User: What stands out at this binding site is a tyrosine on the target, touched by four side chains of the binder at once. The target is germin-like protein 8-11 from Salvia hispanica, and the binder is an 87-residue miniprotein. Here are the two sequences to start from.

Target: MAGLNRPGPFNPYGVTFSLASVATTPGFNTQGQTSLYAELAPYGIFPPHIHPRASEIIYVIEGSVEVGFVTTFPDYKYYSKVIKRGDVFLFPVGLVHTVRNVDRGKSVTLSSLNSQNPGIVFLPDSLYAAKPPINSSYLARASKLDENTVKDLQTKMWFA

Starting binder: GGFGLDASDPAVVAYVDQMAKDPQFAQMFMNIFGVVVKDPDHRKKWAEMLRELAKKSPEFRRLLEEQLKKEKNPQVRALLREALAKR

Computed backbone of the complex, before any changes:
Amino acid sequence: MAGLNRPGPFNPYGVTFSLASVATTPGFNTQGQTSLYAELAPYGIFPPHIHPRASEIIYVIEGSVEVGFVTTFPDYKYYSKVIKRGDVFLFPVGLVHTVRNVDRGKSVTLSSLNSQNPGIVFLPDSLYAAKPPINSSYLARASKLDENTVKDLQTKMWFA
Amino acid sequence: GGFGLDASDPAVVAYVDQMAKDPQFAQMFMNIFGVVVKDPDHRKKWAEMLRELAKKSPEFRRLLEEQLKKEKNPQVRALLREALAKR
């Protein structure tokens, strides 16, 4: 991992990450790119999310992760795979994707995205931490939840 | 199956071939190479993956050939040459 910025402490989801740049990683070209170094504690997760403006490849430096993505309407097919040290996985642009550590120890990954501004939408956050709040009755109906459950979710701290 | 970078999956090959027209797609791979060349096992897995994709995607092969022309790092050049070799 020479040349990559060291990330800080793990967050409550068991994840920490940092951006890789030309200044810290010889051979990296950050023009038109975002690169991300991440560490996941045991049972750490990236919640389901989308990069609206980029594809992503994720490479496992250490450990093992379960990765996957969900295809669009109407099929909503979930493709997933456990990948380990030396393996790589491609997340197509704009699809919901998932990453979780399935190793007994820490897992370490490096991702590259083909945009300087890939964007990110964490699905739980977008539903329950939107400002102003999405109508709780609407979300309850859409999600098949009791409205009081939705109201409670809207009070929580989420990934971002 | 799935979207592991696995050249035996026609959906992966089709996506890679379509995206290979975008130079920023190529750069995604090159940004990982600095890490990969440090570890022989990682290098070997990457070379095999790139070679299999290049066999099945003419656009991806062309993209790697273009990158080799301008690549200055000797270890990355060696990786690209291995990926472009026929087997």

What surrounds that tyrosine?

Reply: It is the target's Y59, and the binder's I32, V36, H42 and W46 all meet it. To one side lies a charged patch, target R85 and D87, faced by binder D39, H42 and K45. To the other lies a greasy edge, target F69, F89, L90 and P92, met by the binder's first loop. Everything here, the poses and the verdicts on binding alike, comes from structure prediction; none of it has been measured.

User: Round one is F3→Y, in that first loop. F3 lies against target F69, F89, L90 and P92, and its backbone pairs with L90's. What does the swap do?

Reply: It is predicted to be harmless, neither ahead nor behind, so the starting design remains the current lead. Y3 keeps F69, F89 and the backbone pairing, but loses its side-chain contact with L90 and P92. Both residues are large and aromatic, which probably explains the tie.

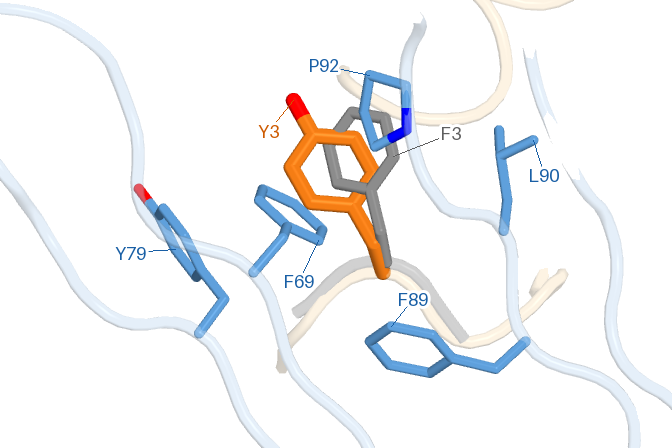
Close-up of F3→Y with the old side chain in gray, the new one in orange and target residues F69, Y79, F89, L90 and P92 in blue. These views use one predicted model apiece and draw its polar contacts as dashes; the discussion ignores those that don't recur across predictions.

User: The next round makes F3→Y again, together with I32→L. I32 is on helix 2, against target Y59, L110 and S112. Does the pair change anything?

Reply: The pair comes out ahead in the prediction and becomes the current lead. L32 now reaches I57 along with L110 and S112, while Y3 rests on F69 and P92. Since F3→Y alone made no difference, the gain probably depends on L32, whose side chain is as greasy as I's but differently branched.

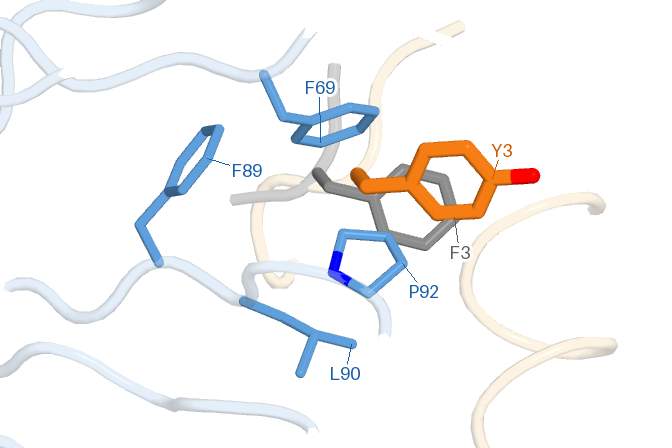
Close-up of F3→Y in the second round, beside target residues F69, F89, L90 and P92.

User: Now E59→A, on helix 4 of the binder. E59 has no lasting contact with the target. Does it matter?

Reply: It does: the swap is predicted to be harmful, and the lead stays put. A59 doesn't meet the target either. Elsewhere, F25 loses L90, and N31 loses its hydrogen bonds to target S35 and S112. The contacts don't show why a residue this far from the interface should have that effect.

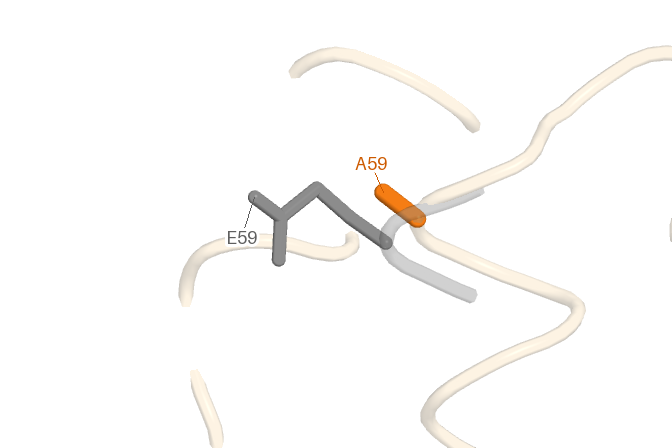
Close-up of E59→A, where no target residue is close enough to be drawn.

User: Next, M28→A on helix 2. M28 lies over target S55, E56, I57, S112, L113 and N114, and its backbone hydrogen-bonds to Q33 and S112. What happens when that side chain shrinks?

Reply: Predicted affinity is essentially unchanged, so the lead stands. A28 touches only S112 and N114, though its backbone still bonds to S112. The long side chain's extra contacts seem to be worth little here.

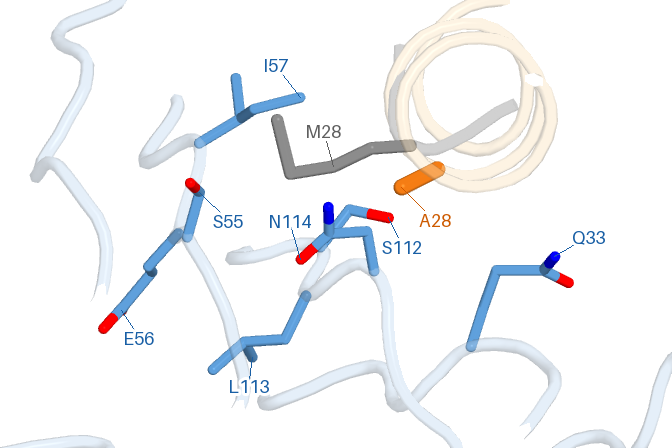
Close-up of M28→A, beside target residues Q33, S55, E56, I57, S112, L113 and N114.

User: Then L32→F, back at the helix 2 position that touches I57, L110 and S112. Does a ring suit it?

Reply: The swap comes out behind in the prediction and isn't kept. F32 actually touches more of the target, adding Y59 and S111, but V35 loses L110 and H42 loses I61. The likely reason is size: the bulkier ring may disturb its neighbors.

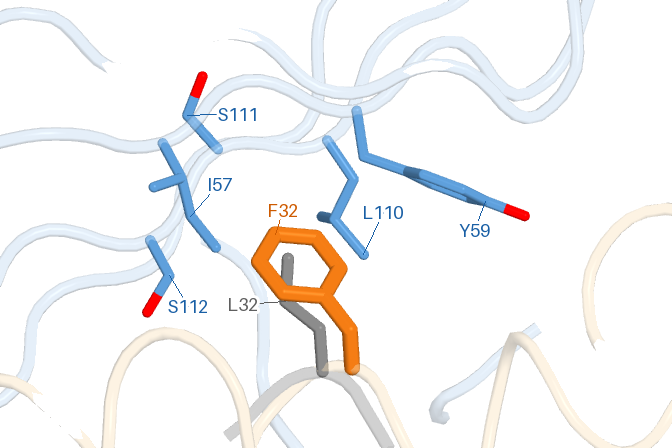
Close-up of L32→F, beside target residues I57, Y59, L110, S111 and S112.

User: The next round pairs G4→A with M28→A. G4, in the first loop, only grazes target F89, and M28 has the broad contacts described before. How does the pair do?

Reply: No real difference is predicted, and the lead is unchanged. A4 now touches target K81, and the neighboring L5 gains a backbone pairing with V88. A28 again keeps S112 and N114. Both are small side chains, and the site appears to tolerate them together.

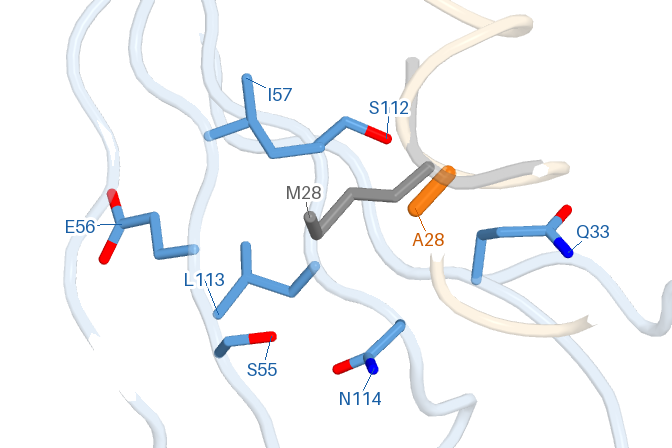
Close-up of M28→A in the round shared with G4→A, beside target residues Q33, S55, E56, I57, S112, L113 and N114.

User: What about M28→F? The old residue is the same M28, with its wide contacts and its two backbone hydrogen bonds.

Reply: Predicted affinity is far lower, and the swap is dropped. F28 covers the same side-chain neighbors and adds Q33, yet both backbone hydrogen bonds disappear. A large, stiff ring is probably too much for a spot where A does no harm.

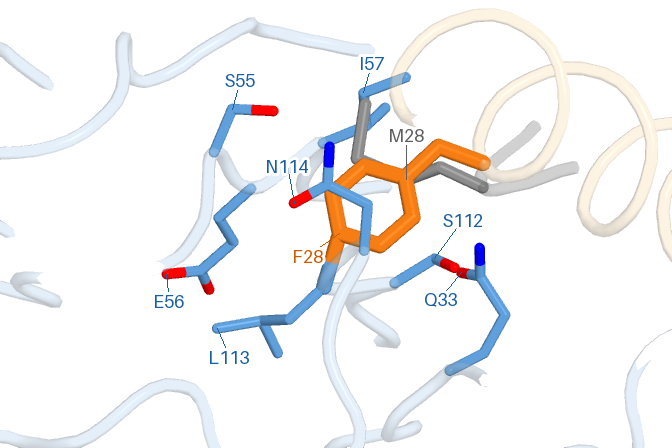
Close-up of M28→F, beside target residues Q33, S55, E56, I57, S112, L113 and N114.

User: Next is F25→A, at the start of helix 2. F25 leans on target S55 and L90. Can it be trimmed too?

Reply: Not without a cost in the prediction: the swap is modelled as harmful, and F25 stays. A25 just brushes N114. The likely loss is the greasy, aromatic surface that F25 lays against L90.

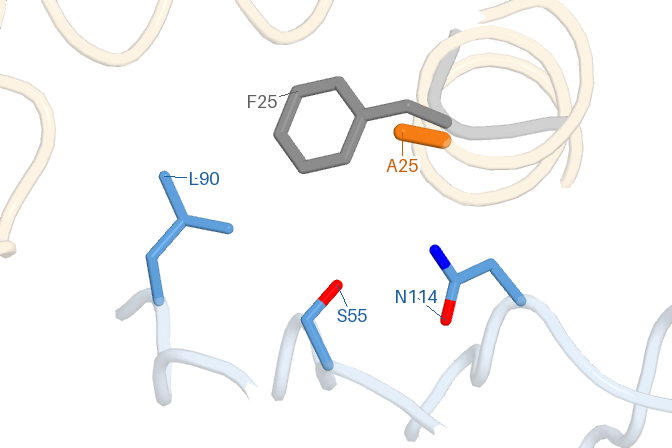
Close-up of F25→A, beside target residues S55, L90 and N114.

User: And L5→R, in the first loop, where L5 sits against target V88 and L90?

Reply: It is predicted to be harmless, so the lead doesn't change. R5 has no lasting contact with the target at all. L5's side-chain contacts therefore seem to add little, and a charged residue is probably comfortable facing water.

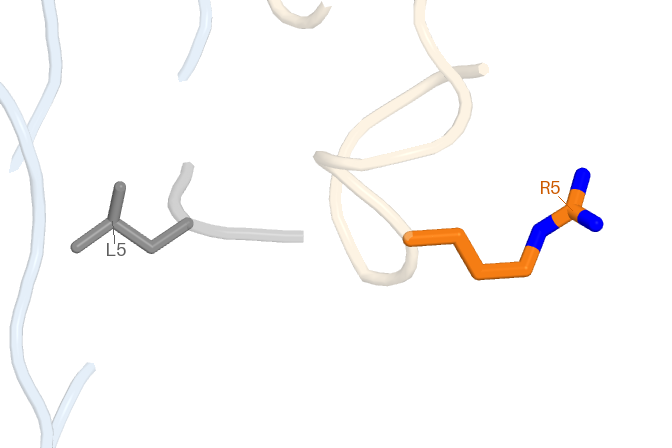
Close-up of L5→R, with the old binder laid onto the new pose and no target residue close enough to be drawn.

User: The next round combines Y3→L and M28→Q. Y3 touches target F69 and P92; M28 has its usual broad contacts. Is a polar side chain at 28 any use?

Reply: Together the two come out behind in the prediction, and neither is carried forward. L3 touches F69, L90 and P92 and pairs with L90's backbone. Q28 hydrogen-bonds to S55 and to the backbones of S55 and S112. So the new contacts look good on paper and don't explain the result, nor can the blame be divided between the swaps.

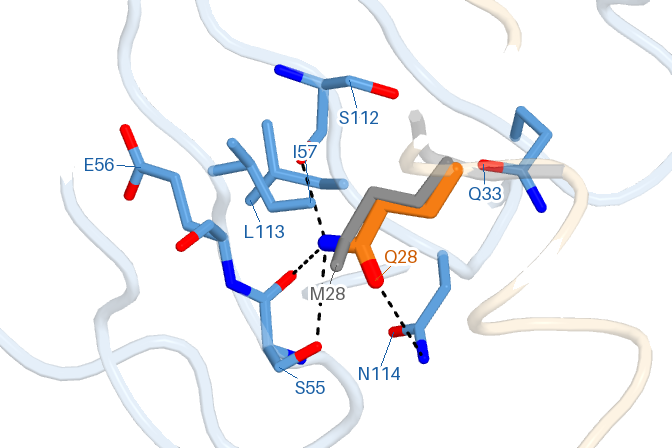
Close-up of M28→Q, beside target residues Q33, S55, E56, I57, S112, L113 and N114.

User: Another pair: Y15→F on helix 1 and N31→L on helix 2. Y15 lies on target L90 and P92 and hydrogen-bonds to S55 and to V93's backbone. N31 hydrogen-bonds to S35 and S112. What if both lose their polar groups?

Reply: Predicted affinity is lower, and the lead holds. F15 rests on S55, I57, L90 and N114, while L31 hardly meets L110. The whole binder also shifts on the target, so the contacts can't single out either swap as the cause.

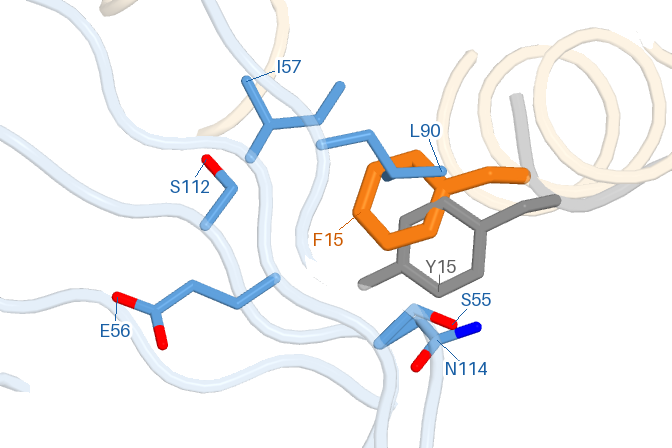
Close-up of Y15→F, with the old binder laid onto the new pose, beside target residues S55, E56, I57, L90, S112 and N114.

User: Now D39→I, in the loop before helix 3. D39 forms a salt bridge with target R85. What does giving that up do?

Reply: It is predicted to be helpful, and the design with I39 is the new current lead. I39 makes only slight contact with Y59 and I61. These contacts don't explain the gain, though they do suggest that this salt bridge isn't essential.

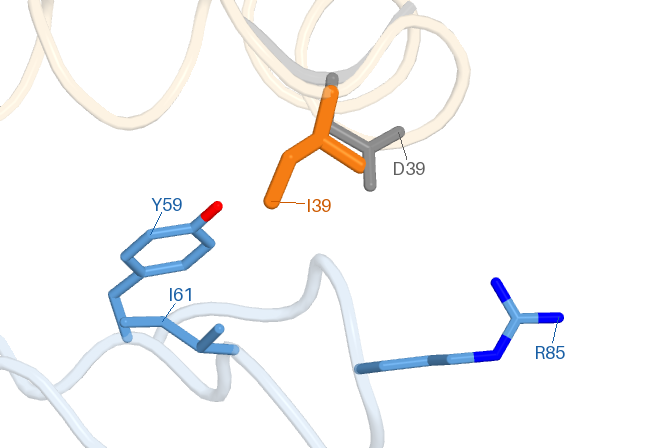
Close-up of D39→I, beside target residues Y59, I61 and R85.

User: With I39 in place, M28→A comes up again. M28 still covers S55, E56, I57, S112, L113 and N114, with backbone bonds to Q33 and S112. Is it still a tie?

Reply: This time it comes out ahead in the prediction, and A28 joins the lead. Its own contacts are as before, S112 and N114. Around it, Y3 gains L90, F25 gains I57 and D22 hydrogen-bonds to N114, while Y15 loses its hydrogen bonds to S55 and V93. Perhaps the smaller side chain leaves its neighbors room to settle, but why it pays only now is unclear.

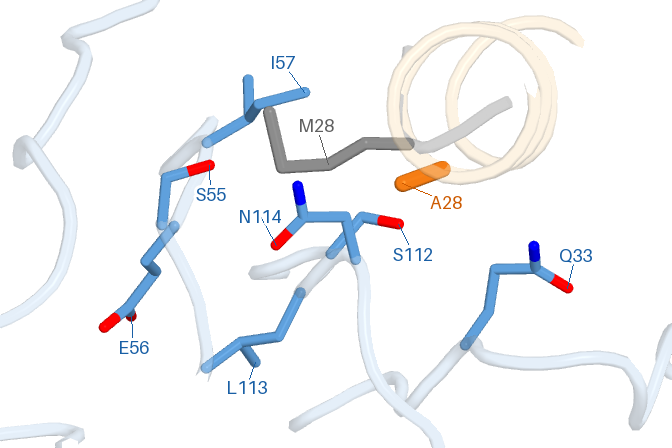
Close-up of M28→A on the lead that carries I39, beside target residues Q33, S55, E56, I57, S112, L113 and N114.

User: Next, G1→S, at the very start of the chain, where G1 skims target S80 and K81.

Reply: The prediction sees no meaningful change, so G1 stays. S1 skims K81 and nothing else. Both residues are small and at the margin of the interface, which fits the tie.

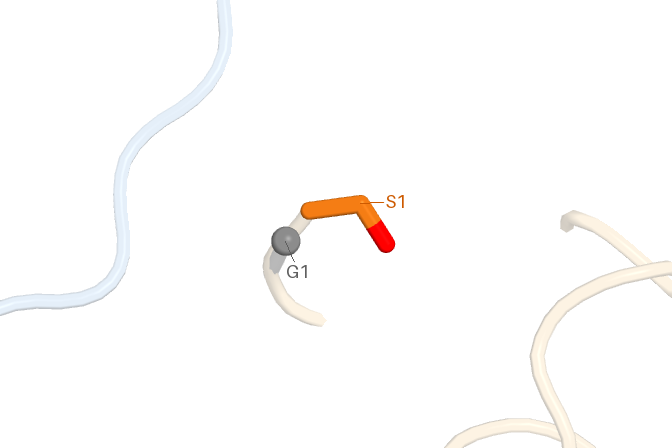
Close-up of G1→S, where no target residue is close enough to be drawn.

User: Then G4→A returns, now with E66→T. G4 lightly meets target K81, V88 and F89; E66, on helix 4, has no lasting contact with the target. What does this pair do?

Reply: It is predicted to be helpful, and both swaps enter the current lead. A4 rests on K81, and L5 gains its backbone pairing with V88; T66 stays clear of the target. F25 gives up L90. No round separates the two swaps, so neither can claim the credit.

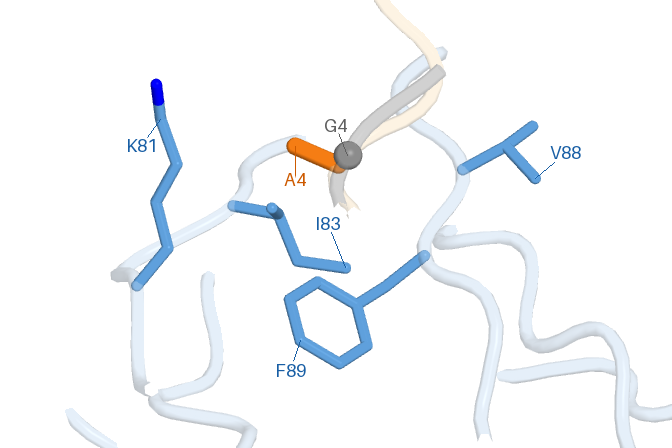
Close-up of G4→A, beside target residues K81, I83, V88 and F89.

User: On that lead, A28→S comes with L32→F. A28 touches S112 and N114 and its backbone bonds to S112; L32 touches I57, Y59, L110 and S112. How do they fare?

Reply: They come out far behind in the prediction, and neither is kept. S28 hydrogen-bonds to Q33 but loses the backbone bond to S112, and D22 and Q24 lose their hydrogen bonds to N114. F32 adds S111. The bulky ring is a likely contributor, since L32→F was also unfavorable alone; the share due to S28 is unknown.

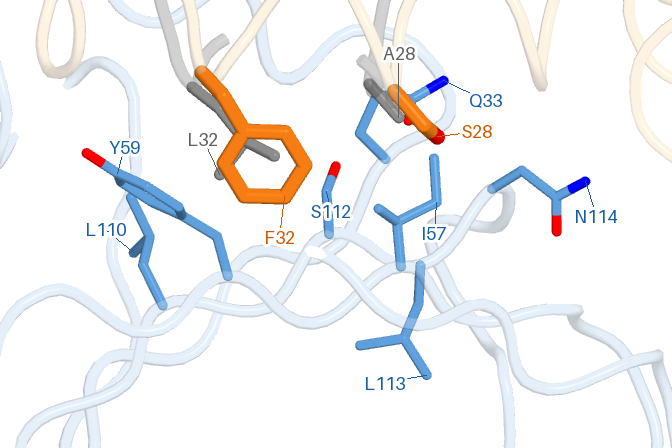
Close-up of L32→F and A28→S, beside target residues Q33, I57, Y59, L110, S112, L113 and N114.

User: What of A4→R with L32→A? A4 rests on target K81, and L32 has the same four neighbors as before.

Reply: Predicted affinity is much lower, and the lead stays. R4 sits close to K81, positive beside positive, while A32 only skims Y59 and L110. Repulsion and lost greasy contact could each contribute, but the round can't weigh them.

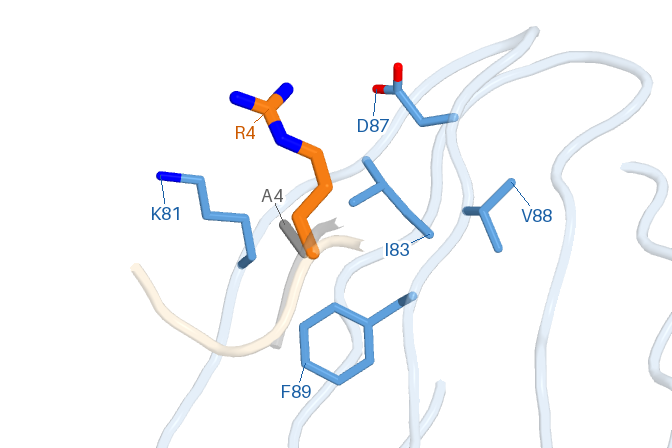
Close-up of A4→R, beside target residues K81, I83, D87, V88 and F89.

User: And L32→M, a single swap at the position touching I57, Y59, L110 and S112?

Reply: It is predicted to be harmful, so L32 remains. M32 reaches I57, I58, Y59, L110 and S111 but misses S112; V35 also loses L110, and Q24 its bond to N114's backbone. M is about as greasy as L, so the reason may lie in those disturbed neighbors.

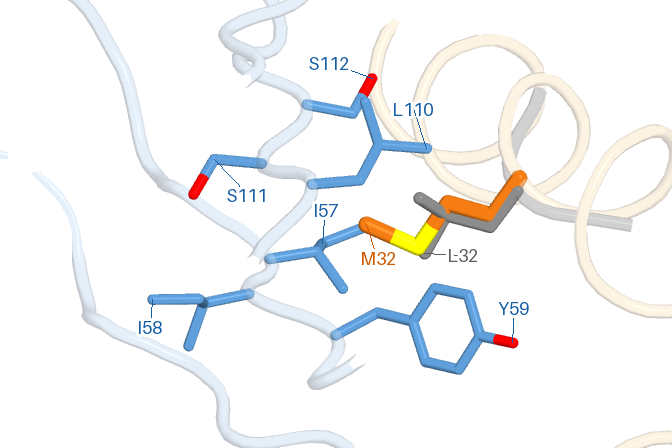
Close-up of L32→M, beside target residues I57, I58, Y59, L110, S111 and S112.

User: Which design is best overall, then?

Reply: The lead from the round with G4→A and E66→T. It differs from the start by F3→Y, G4→A, M28→A, I32→L, D39→I and E66→T, and its predicted affinity is far higher than the starting design's.

Final binder: GGYALDASDPAVVAYVDQMAKDPQFAQAFMNLFGVVVKIPDHRKKWAEMLRELAKKSPEFRRLLETQLKKEKNPQVRALLREALAKR

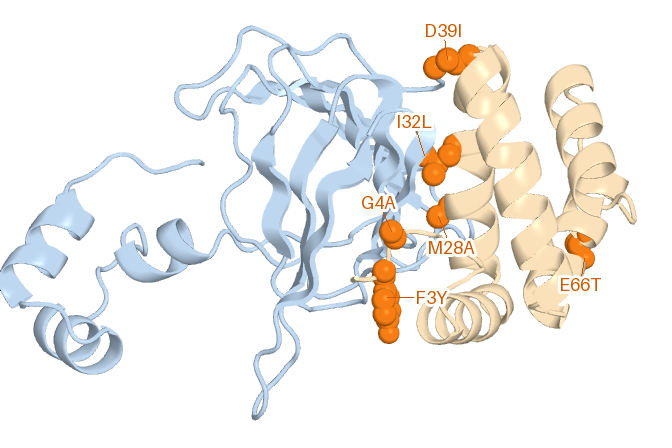
The whole final complex, with the target in pale blue, the binder in pale orange and the side chains that differ from the start as orange spheres.

User: So what does this target want from a binder?

Reply: The predictions favor a greasy helix 2 laid across target I57, Y59 and L110. Position 32 is the most demanding: L is favored, F and M are each unfavorable alone, and A did badly alongside A4→R. F25 should stay large and aromatic. Position 28, near S112 and N114, favors a small A; F is strongly disfavored, while Q and S failed only in company, so their own effects are open.

In the first loop, an aromatic residue at 3 suits F69, L90 and P92, with F and Y about equal. Position 4 accepts a small A beside K81, and a positive charge there looks risky, though it was tried only with L32→A. Positions 1 and 5 are forgiving.

Around Y59, R85 and D87, the final model relies on H42, K45 and W46, with D41 forming a salt bridge to R85. None of these four was varied, so keeping them is the cautious choice. Position 39 favors I over D. Y15 and N31 are also best left alone, since changing both was unfavorable.

Two cautions remain. More contacts don't guarantee a better prediction, as F at 32 shows. And a residue far from the target can still matter, as E59 does.